# Designing an antibody Fv against a calcium-binding protein from Echinostomatoidea

Target sequence: MPSLAEVKELLKVLDKNGDMKVSVEELHSFLSTEKCTLDKAKVEAFIKANDKNQDGKLDLNELAAILAH

Starting Fv, heavy chain (HC) and light chain (LC): VH: EVKLLESGPGLVQPSQTLSLTCTVSGFSLTDYALSWVRQPPGKGLEWIAAINSDGDTKYNSALKSRLSINRDTSKSQVFLKMNSLQTEDTAIYFCTRNETGSPFGYWGPGTMVTVSS VL: DIQMTQSPPSLSASLGDKVTITCQASQDVIFYLAWYQQKPGKAPRQLIRYADELSLGTPSRFSGSGSGRDFSFSISNVASEDIASYYCLQDYRGYTFGAGTKLEIK

Predicted structure:
């Protein structure tokens, strides 16, 4: 389970423009880095559950809530 | 240097439409989300509307039916329109920009709008 | 919609005091809570983000804490330049400011 500090660091990397959105591509790219300490299965499950609408953007605040739980 | 500057009509009459412009420099509107925040005299801050780096818009639900936020990225300008003005809409209106992972990091000086008969 | 209840609405402090302001969210906002300072006649300035992280240039006598629904903001060693109004902001769902706290020096 990631700490709140780890989730905050994720947001600083992914929310560069302050839109509170992230693309599936950006998130997969982040998961592939050596810096990623997140539960990859949990993040992949989030992507799968939320990419049903095929809009290419995911709610980053919702991801943070899932990871913080 | 990041700068934001609001401009508007100053004095307007009830039932009229407010038109505000935020002119920015030092960054591209396609790189950061921007918001309008207002403050009635002697009262607190109230978020009104935002436009994201991709142009998607968000509105304060209590005001949404009267609001429109748009932008012209080539002119570095964001626009707010508010219909059906009432005296309760008298406030200083601020333009503000989000930062990476952070709300409302840069602010303009604000512009006063007085709604009075 | 998420409501923010900020207390107290005003404070009077002596120089050197420690003061504490609280905000309670109507729903869980995790750590999506920022604190702003607004001096008379000026635009607000962010002091704290993510509930407890000092924004760049914020003096260390300012601090924040909390998560979920209950948050605190403190100024240790209050100075005359701290005369201002202070606002919390949730940014988990939309944006909601607390009603504000006016700090005066007696």
């Amino acid at each position: 389970m990631p700490s709140l500090a780890e989730v905050k660091e994720l947001l600083k990397v992914l929310d560069k423009n302050g839109d509170m959105k992230v693309s599936v591509e950006e998130l997969h790219s982040f998961l592939s880095t050596e810096k990623c300490t997140l539960d990859k299965a949990k993040v992949e499950a989030f992507i799968k559950a939320n990419d049903k609408n095929q809009d290419g953007k995911l709610d980053l605040n919702e991801l943070a809530a899932i990871l913080a739980h | 240097e990041v700068k934001l500057l609001e401009s508007g009509p100053g004095l307007v009459q009830p039932s009229q439409t407010l038109s505000l412009t935020c002119t920015v420099s030092g960054f591209s509107l396609t790189d950061y989300a921007l918001s309008w925040v207002r403050q009635p005299p002697g009262k607190g801050l109230e978020w009104i509307a935002a436009i994201n780096s991709d142009g998607d818009t968000k509105y304060n639900s209590a005001l949404k039916s009267r609001l429109s936020i748009n932008r012209d990225t080539s002119k570095s300008q964001v626009f707010l329109k508010m219909n059906s003005l009432q005296t309760e809409d008298t406030a200083i209106y601020f333009c503000t920009r989000n930062e990476t992972g952070s709300p409302f990091g840069y602010w303009g000086p604000g512009t006063m709008v007085t709604v009075s008969s | 919609d998420i409501q923010m209840t900020q207390s107290p609405p005003s404070l009077s402090a002596s120089l050197g005091d420690k003061v504490t302001i609280t905000c309670q969210a109507s729903q869980d906002v995790i750590f999506y809570l920022a604190w702003y300072q607004q001096k008379p006649g000026k635009a607000p300035r962010q002091l704290i983000r993510y509930a407890d992280e000092l924004s760049l240039g914020t003096p260390s006598r300012f601090s924040g804490s909390g998560s979920g629904r209950d948050f605190s903001f403190s100024i240790s060693n209050v100075a005359s330049e701290d005369i201002a109004s202070y606002y919390c902001l949730q940014d988990y769902r939309g944006y909601t400011f607390g009603a504000g706290t006016k700090l005066e020096i007696k």

The site has two parts. The HC mainly faces a polar target loop running from D15 to K21, while the LC mainly faces target helices carrying L4 to K12 and N61 to A65. Numbering is sequential along each chain and follows no antibody scheme.

All structures and binding outcomes here are computed rather than measured. Each design is built on and compared with the current lead, which at first is the starting Fv.

## Aromatics on the LC, polar residues on the HC

Q: What does LC F31L + LC Y95I do?

A: It brings a large predicted loss, with no reliable model of the complex. In the current lead, LC F31 in CDR-L1 covers target L4, V7, K8 and L11, and LC Y95 in CDR-L3 rests on target M20. Branched aliphatic side chains may be poor substitutes for flat rings here, though either change could be responsible.

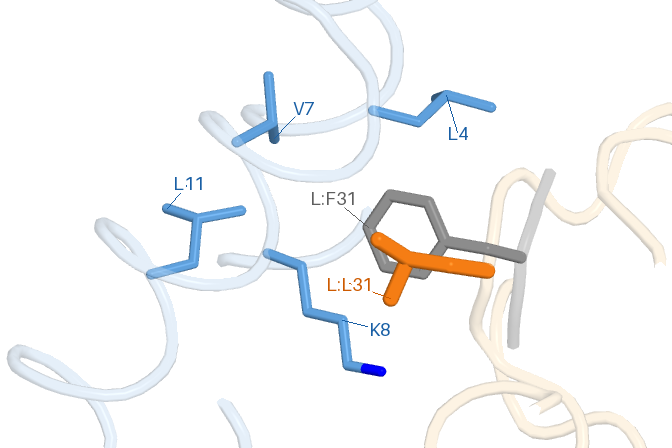
LC F31L beside target L4, V7, K8 and L11, with the old side chain gray, the new one orange and target residues blue. Each close-up shows one of several predicted models, with close polar atoms joined by dashes; the text follows the consensus of the predictions, so the two can differ.

Q: How does HC T100K + LC Y95T fare?

A: It is expected to hurt badly, and no dependable pose emerges. HC T100 in CDR-H3 lies against target K12 and K16 and hydrogen bonds to the K16 backbone. A lysine there could be repelled by both, while threonine at LC 95 may not reach target M20.

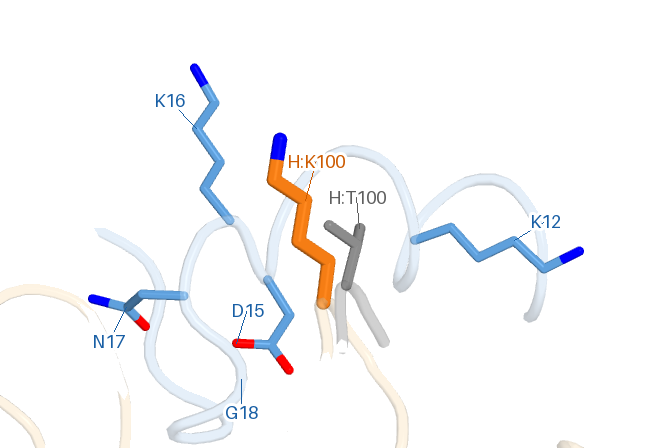
HC T100K beside target K12, D15, K16, N17 and G18.

Q: What about HC N52S + LC Y95T?

A: This is computed to be strongly unfavorable, again without a trustworthy pose. HC N52 in CDR-H2 leans on target D19, and serine is shorter. All three designs so far replace LC Y95, making that ring a shared suspect, but it is never changed alone.

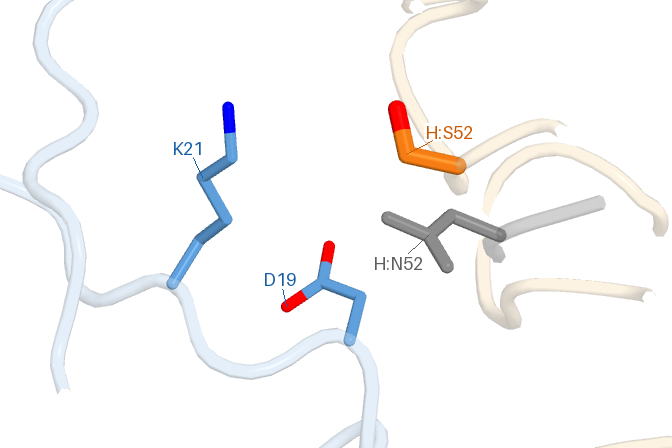
HC N52S near target D19 and K21.

Q: What follows from HC N52L + LC Y32F?

A: A predicted gain, and this design becomes the current lead. HC L52 still lies against target D19. Without its hydroxyl, LC F32 in CDR-L1 gives up its contact and hydrogen bond with target N61, but keeps L11 and A64 and reaches M20, which LC D91 no longer touches. HC G101 adds a hydrogen bond to target D15. A nonpolar ring plausibly suits this greasy patch, although the two changes share the credit.

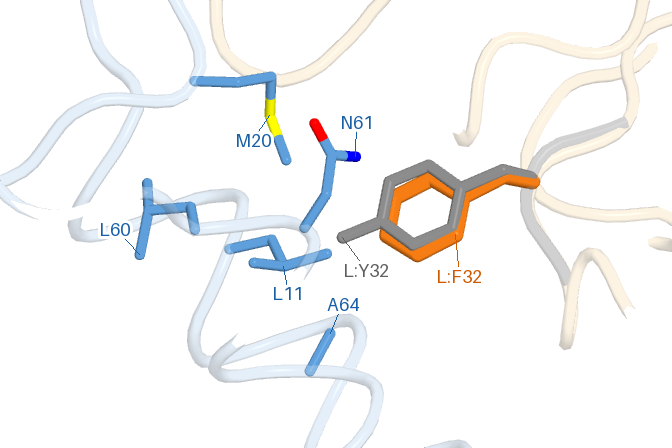
LC Y32F among target L11, M20, L60, N61 and A64.

Q: How does HC N98L + LC F31Y compare?

A: It is a large predicted loss, and the Fv cannot be placed with confidence. Leucine cannot make the hydrogen bond from HC N98 in CDR-H3 to the target G18 backbone. Tyrosine at LC 31 would bring a hydroxyl to the largely nonpolar patch around target L4, V7 and L11. Either could matter.

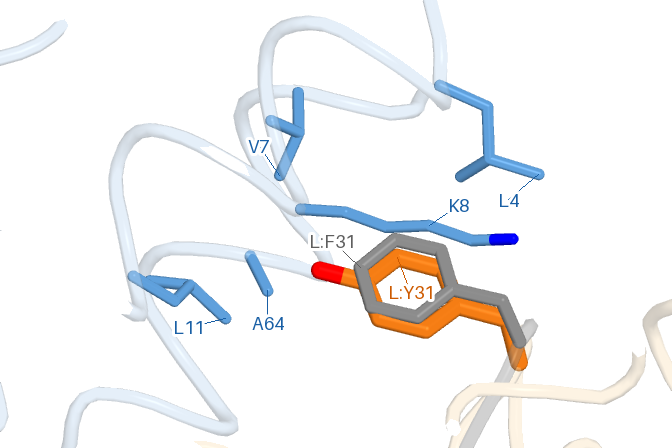
LC F31Y beside target L4, V7, K8, L11 and A64.

## CDR-H1 and the contacts around N17 and N61

Q: What is the effect of HC A33S + LC Y92I?

A: The pair is expected to hurt greatly. HC A33 in CDR-H1 makes a backbone-to-backbone hydrogen bond with target N17, whereas serine only grazes the loop. In CDR-L3, LC I92 keeps the backbone bond to target N61 but loses the tyrosine's contact with A65. Both parts of the site seem to loosen.

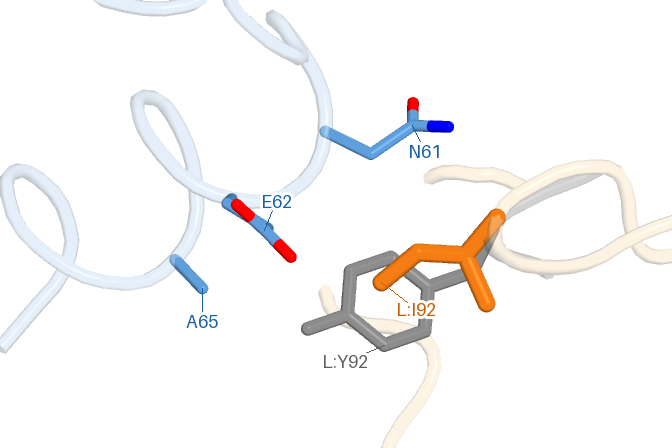
LC Y92I beside target N61, E62 and A65.

Q: What does HC D31S + HC L34M do?

A: It is computed to be about neutral, so the current lead stays. HC 31 only brushes target N17 with either side chain, and HC 34 has no lasting target contact. HC L52 picks up target K21, with no evident benefit.

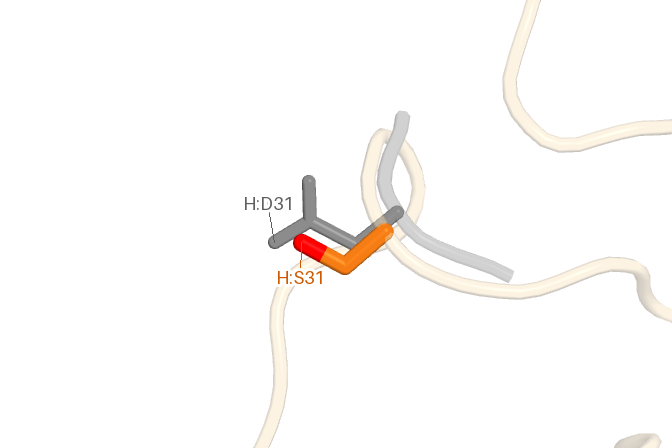
HC D31S, with no target residue near enough to draw.

Q: How does HC Y32N + HC G101I fare?

A: It gives a predicted loss. Asparagine at HC 32 surrenders most of the ring's contact with target N17. HC I101 in CDR-H3 reaches target L11, K12, D15 and M20 and still hydrogen bonds to D15, but the backbone-to-backbone bond is gone. LC Y50 also leaves target L11, while LC I30 picks up A64. The added bulk may displace useful contacts as it makes new ones.

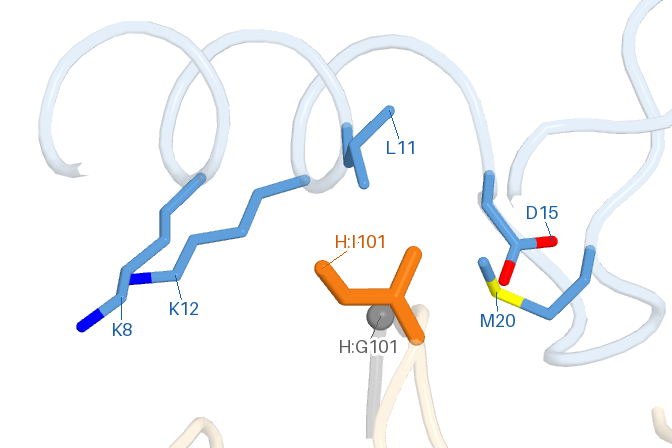
HC G101I among target K8, L11, K12, D15 and M20.

Q: What happens with HC A33R + HC D54A?

A: The result is computed to be very unfavorable. HC R33 forms a salt bridge with target D19 but loses the backbone bond to N17. Alanine at HC 54 in CDR-H2 removes a like charge near target D19, along with a salt bridge to K21. HC D56 loses its K21 bridge too, and HC K58 now sits near that lysine. The new charge pair apparently cannot repay these losses.

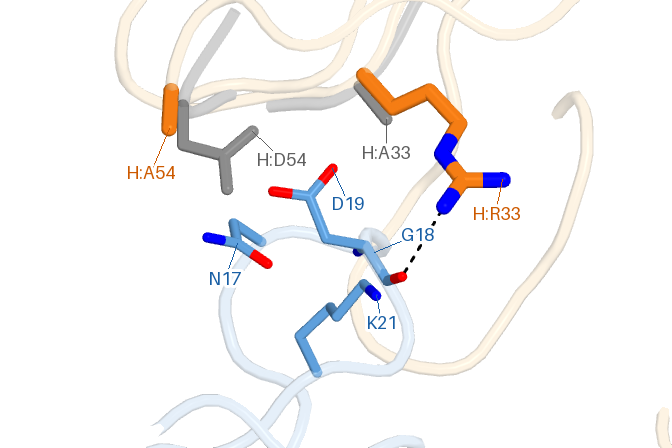
HC A33R + HC D54A beside target N17, G18, D19 and K21.

Q: What about HC L52N + LC Y92F?

A: It is expected to hurt. HC 52 still lies on target D19, and LC F92 keeps the tyrosine's contacts with N61 and A65, so the contacts do not explain the result. It fits a preference for leucine at HC 52, but the missing hydroxyl at LC 92 could also matter.

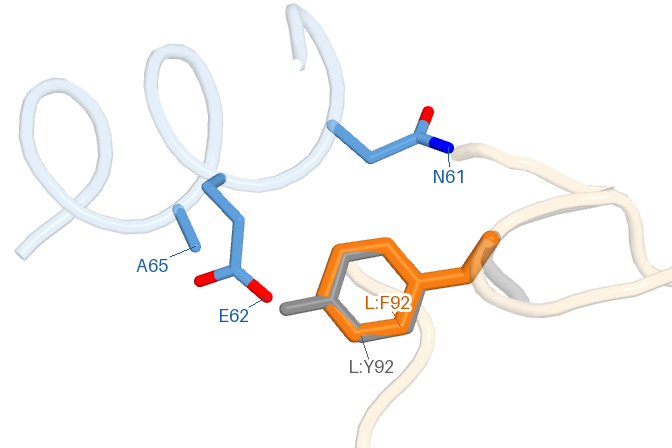
LC Y92F beside target N61, E62 and A65.

Q: What comes of HC A33N + LC R93F?

A: A large predicted loss. HC N33 moves onto target D19 and drops the backbone bond to N17. HC S53 loses its hold on N17, and HC L52 leaves D19. In CDR-L3, LC F93 forfeits the arginine's salt bridge to target E62. New contacts, including one from the HC D31 backbone to N17, do not compensate. Every replacement of HC A33 has lost the same bond, suggesting little room there.

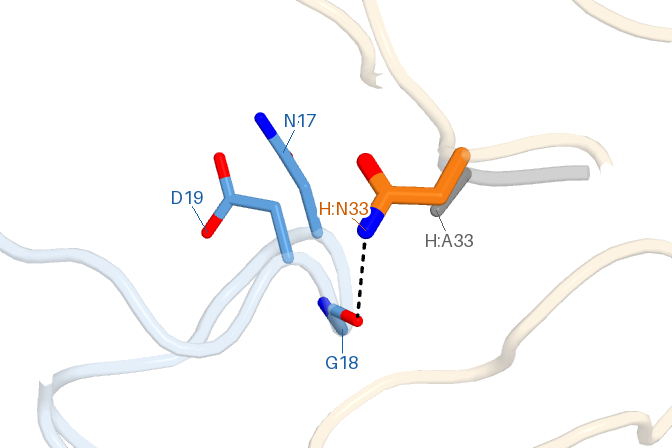
HC A33N beside target N17, G18 and D19.

## The LC against the helices

Q: How does LC F31L + LC F32N compare?

A: It is computed to be strongly unfavorable, with no credible pose. In the current lead, these neighboring rings together cover target L4, V7, K8, L11, M20 and A64. A smaller leucine and a polar asparagine probably cover this surface poorly.

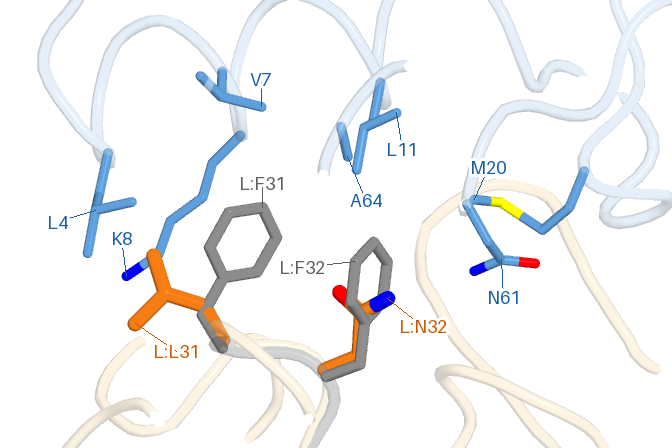
LC F31L + LC F32N, overlaid on the earlier design's pose, near target L4, V7, K8, L11, M20, N61 and A64.

Q: What does LC Y50L + LC Y92T do?

A: The outcome is a predicted loss. LC L50 in CDR-L2 keeps its contacts with target K8 but no longer reaches L11 or K12. LC T92 retains only its backbone bond to target N61. LC I30 and LC F32 pick up target A64 and N61 respectively, which seems too little to replace the broad tyrosine rings.

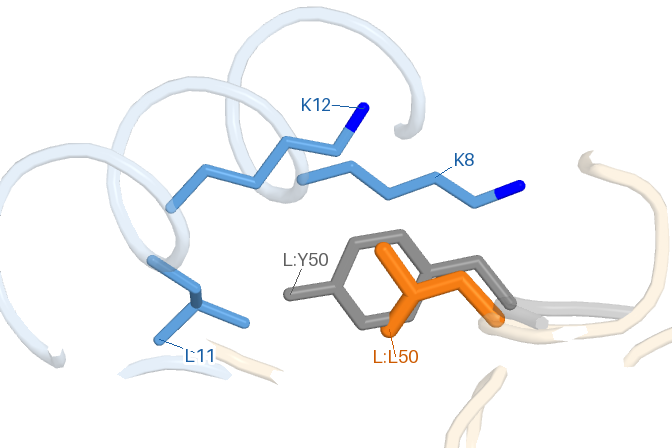
LC Y50L beside target K8, L11 and K12.

Q: How does HC L29V + LC D91N fare?

A: It is expected to help, and it becomes the current lead. LC D91 in CDR-L3 had only skimmed target N61 in the previous lead; LC N91 hydrogen bonds to it through the backbone, and LC F32 now rests on it too. Removing a negative charge may let this loop settle against the helix. HC 29 has no stable target contact before or after, though an indirect contribution remains possible.

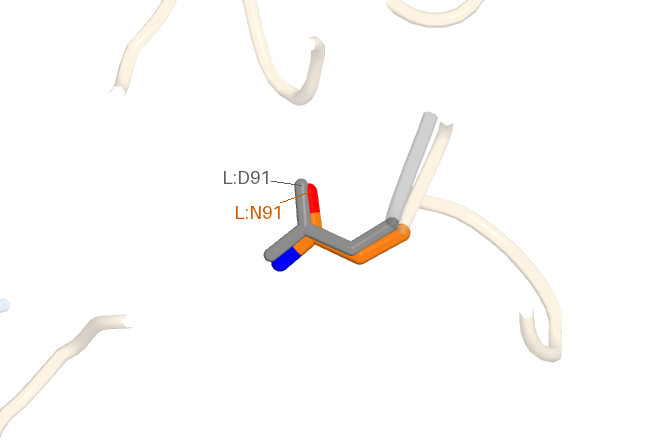
LC D91N, with no target residue close enough to show.

## CDR-H3 beside the target loop

Q: What is the effect of HC E99D + HC G105A?

A: No appreciable change is predicted, and neither change is kept. HC 99 stays acidic and only skirts target D15 to G18, while HC 105 makes no persistent target contact.

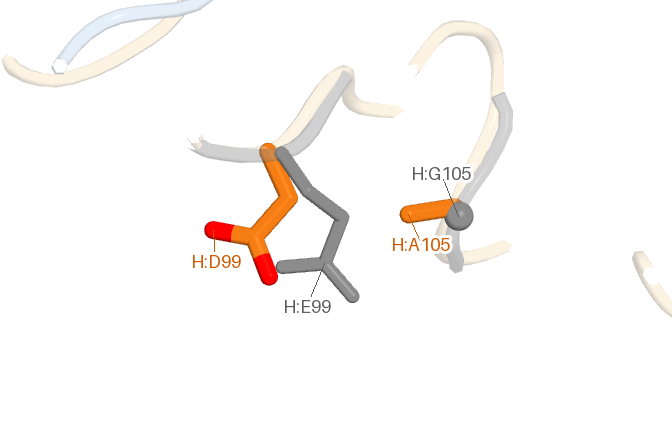
HC E99D + HC G105A, with no target residue within drawing range.

Q: What about HC D31S + HC E99D?

A: This too is computed to be about neutral, leaving the current lead in place. HC S31 brushes target N17, and HC D99 grazes N17 and G18. Both changes also appear in earlier neutral designs, consistent with peripheral positions.

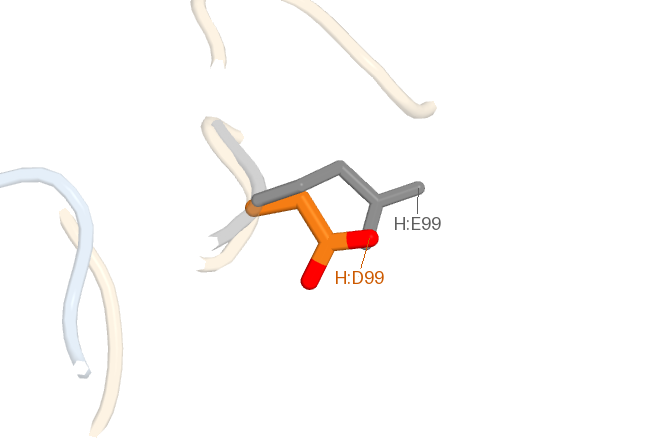
HC E99D, with no target residue near enough to appear.

Q: What follows from HC N98D + LC V29I?

A: It is computed to be unfavorable. HC D98 loses the hydrogen bond to the target G18 backbone, and HC G101 loses its backbone-to-backbone bond with D15. Aspartate, like the leucine tried earlier, lacks asparagine's side-chain donor, and it adds negative charge near target D15 and D19. LC 29 makes no regular target contact, so HC 98 is the likelier cause.

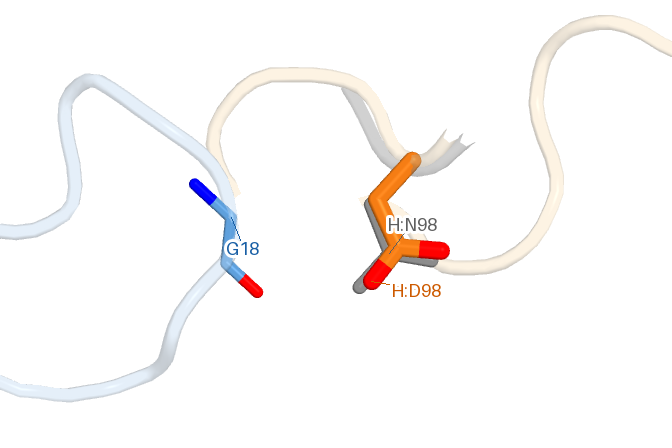
HC N98D beside target G18.

## The interface as a whole

The best design carries HC L29V + HC N52L + LC Y32F + LC D91N. It is a predicted gain over the starting Fv, and its modelled interface is moderately confident.

Its sequence: VH: EVKLLESGPGLVQPSQTLSLTCTVSGFSVTDYALSWVRQPPGKGLEWIAAILSDGDTKYNSALKSRLSINRDTSKSQVFLKMNSLQTEDTAIYFCTRNETGSPFGYWGPGTMVTVSS VL: DIQMTQSPPSLSASLGDKVTITCQASQDVIFFLAWYQQKPGKAPRQLIRYADELSLGTPSRFSGSGSGRDFSFSISNVASEDIASYYCLQNYRGYTFGAGTKLEIK

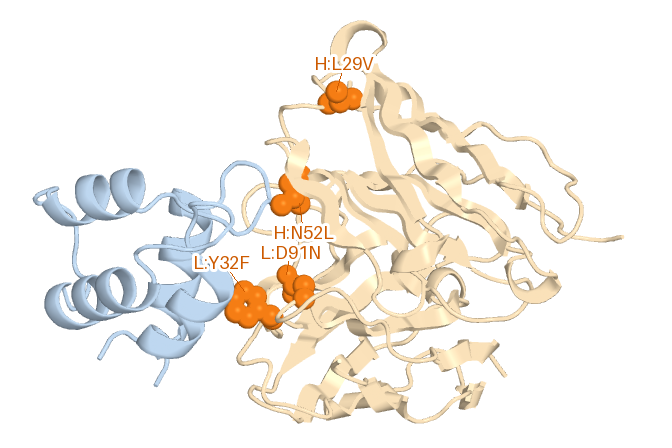
The whole final complex, with the target pale blue, the binder pale orange and side chains that differ from the start as orange spheres.

Since changes always come in pairs, preferences at single positions are inferences. On the helices, the predictions favor aromatic cover: phenylalanine at LC 31 and LC 32 around target L11, and tyrosine at LC 50 and LC 92. Neutral asparagine appears to suit LC 91 beside target N61. LC Y95 is best retained, although it shows no clear target contact in the final model.

Along the target loop, the predictions favor backbone hydrogen bonds, with small residues at HC A33 and HC G101 and a side-chain donor at HC N98. HC Y32, HC S53 and HC T100 complete that grip, and leucine at HC 52 lies against target D19 and K21. Complementary charges frame the site: HC D54 and HC D56 meet target K21, LC D52 meets K8, LC E53 meets K12, and LC R93 meets E62.

The predictions argue against shrinking the aromatics, enlarging HC 33 or HC 101, removing the donor at HC 98, putting lysine at HC 100, or giving up the salt bridges to target K21 and E62.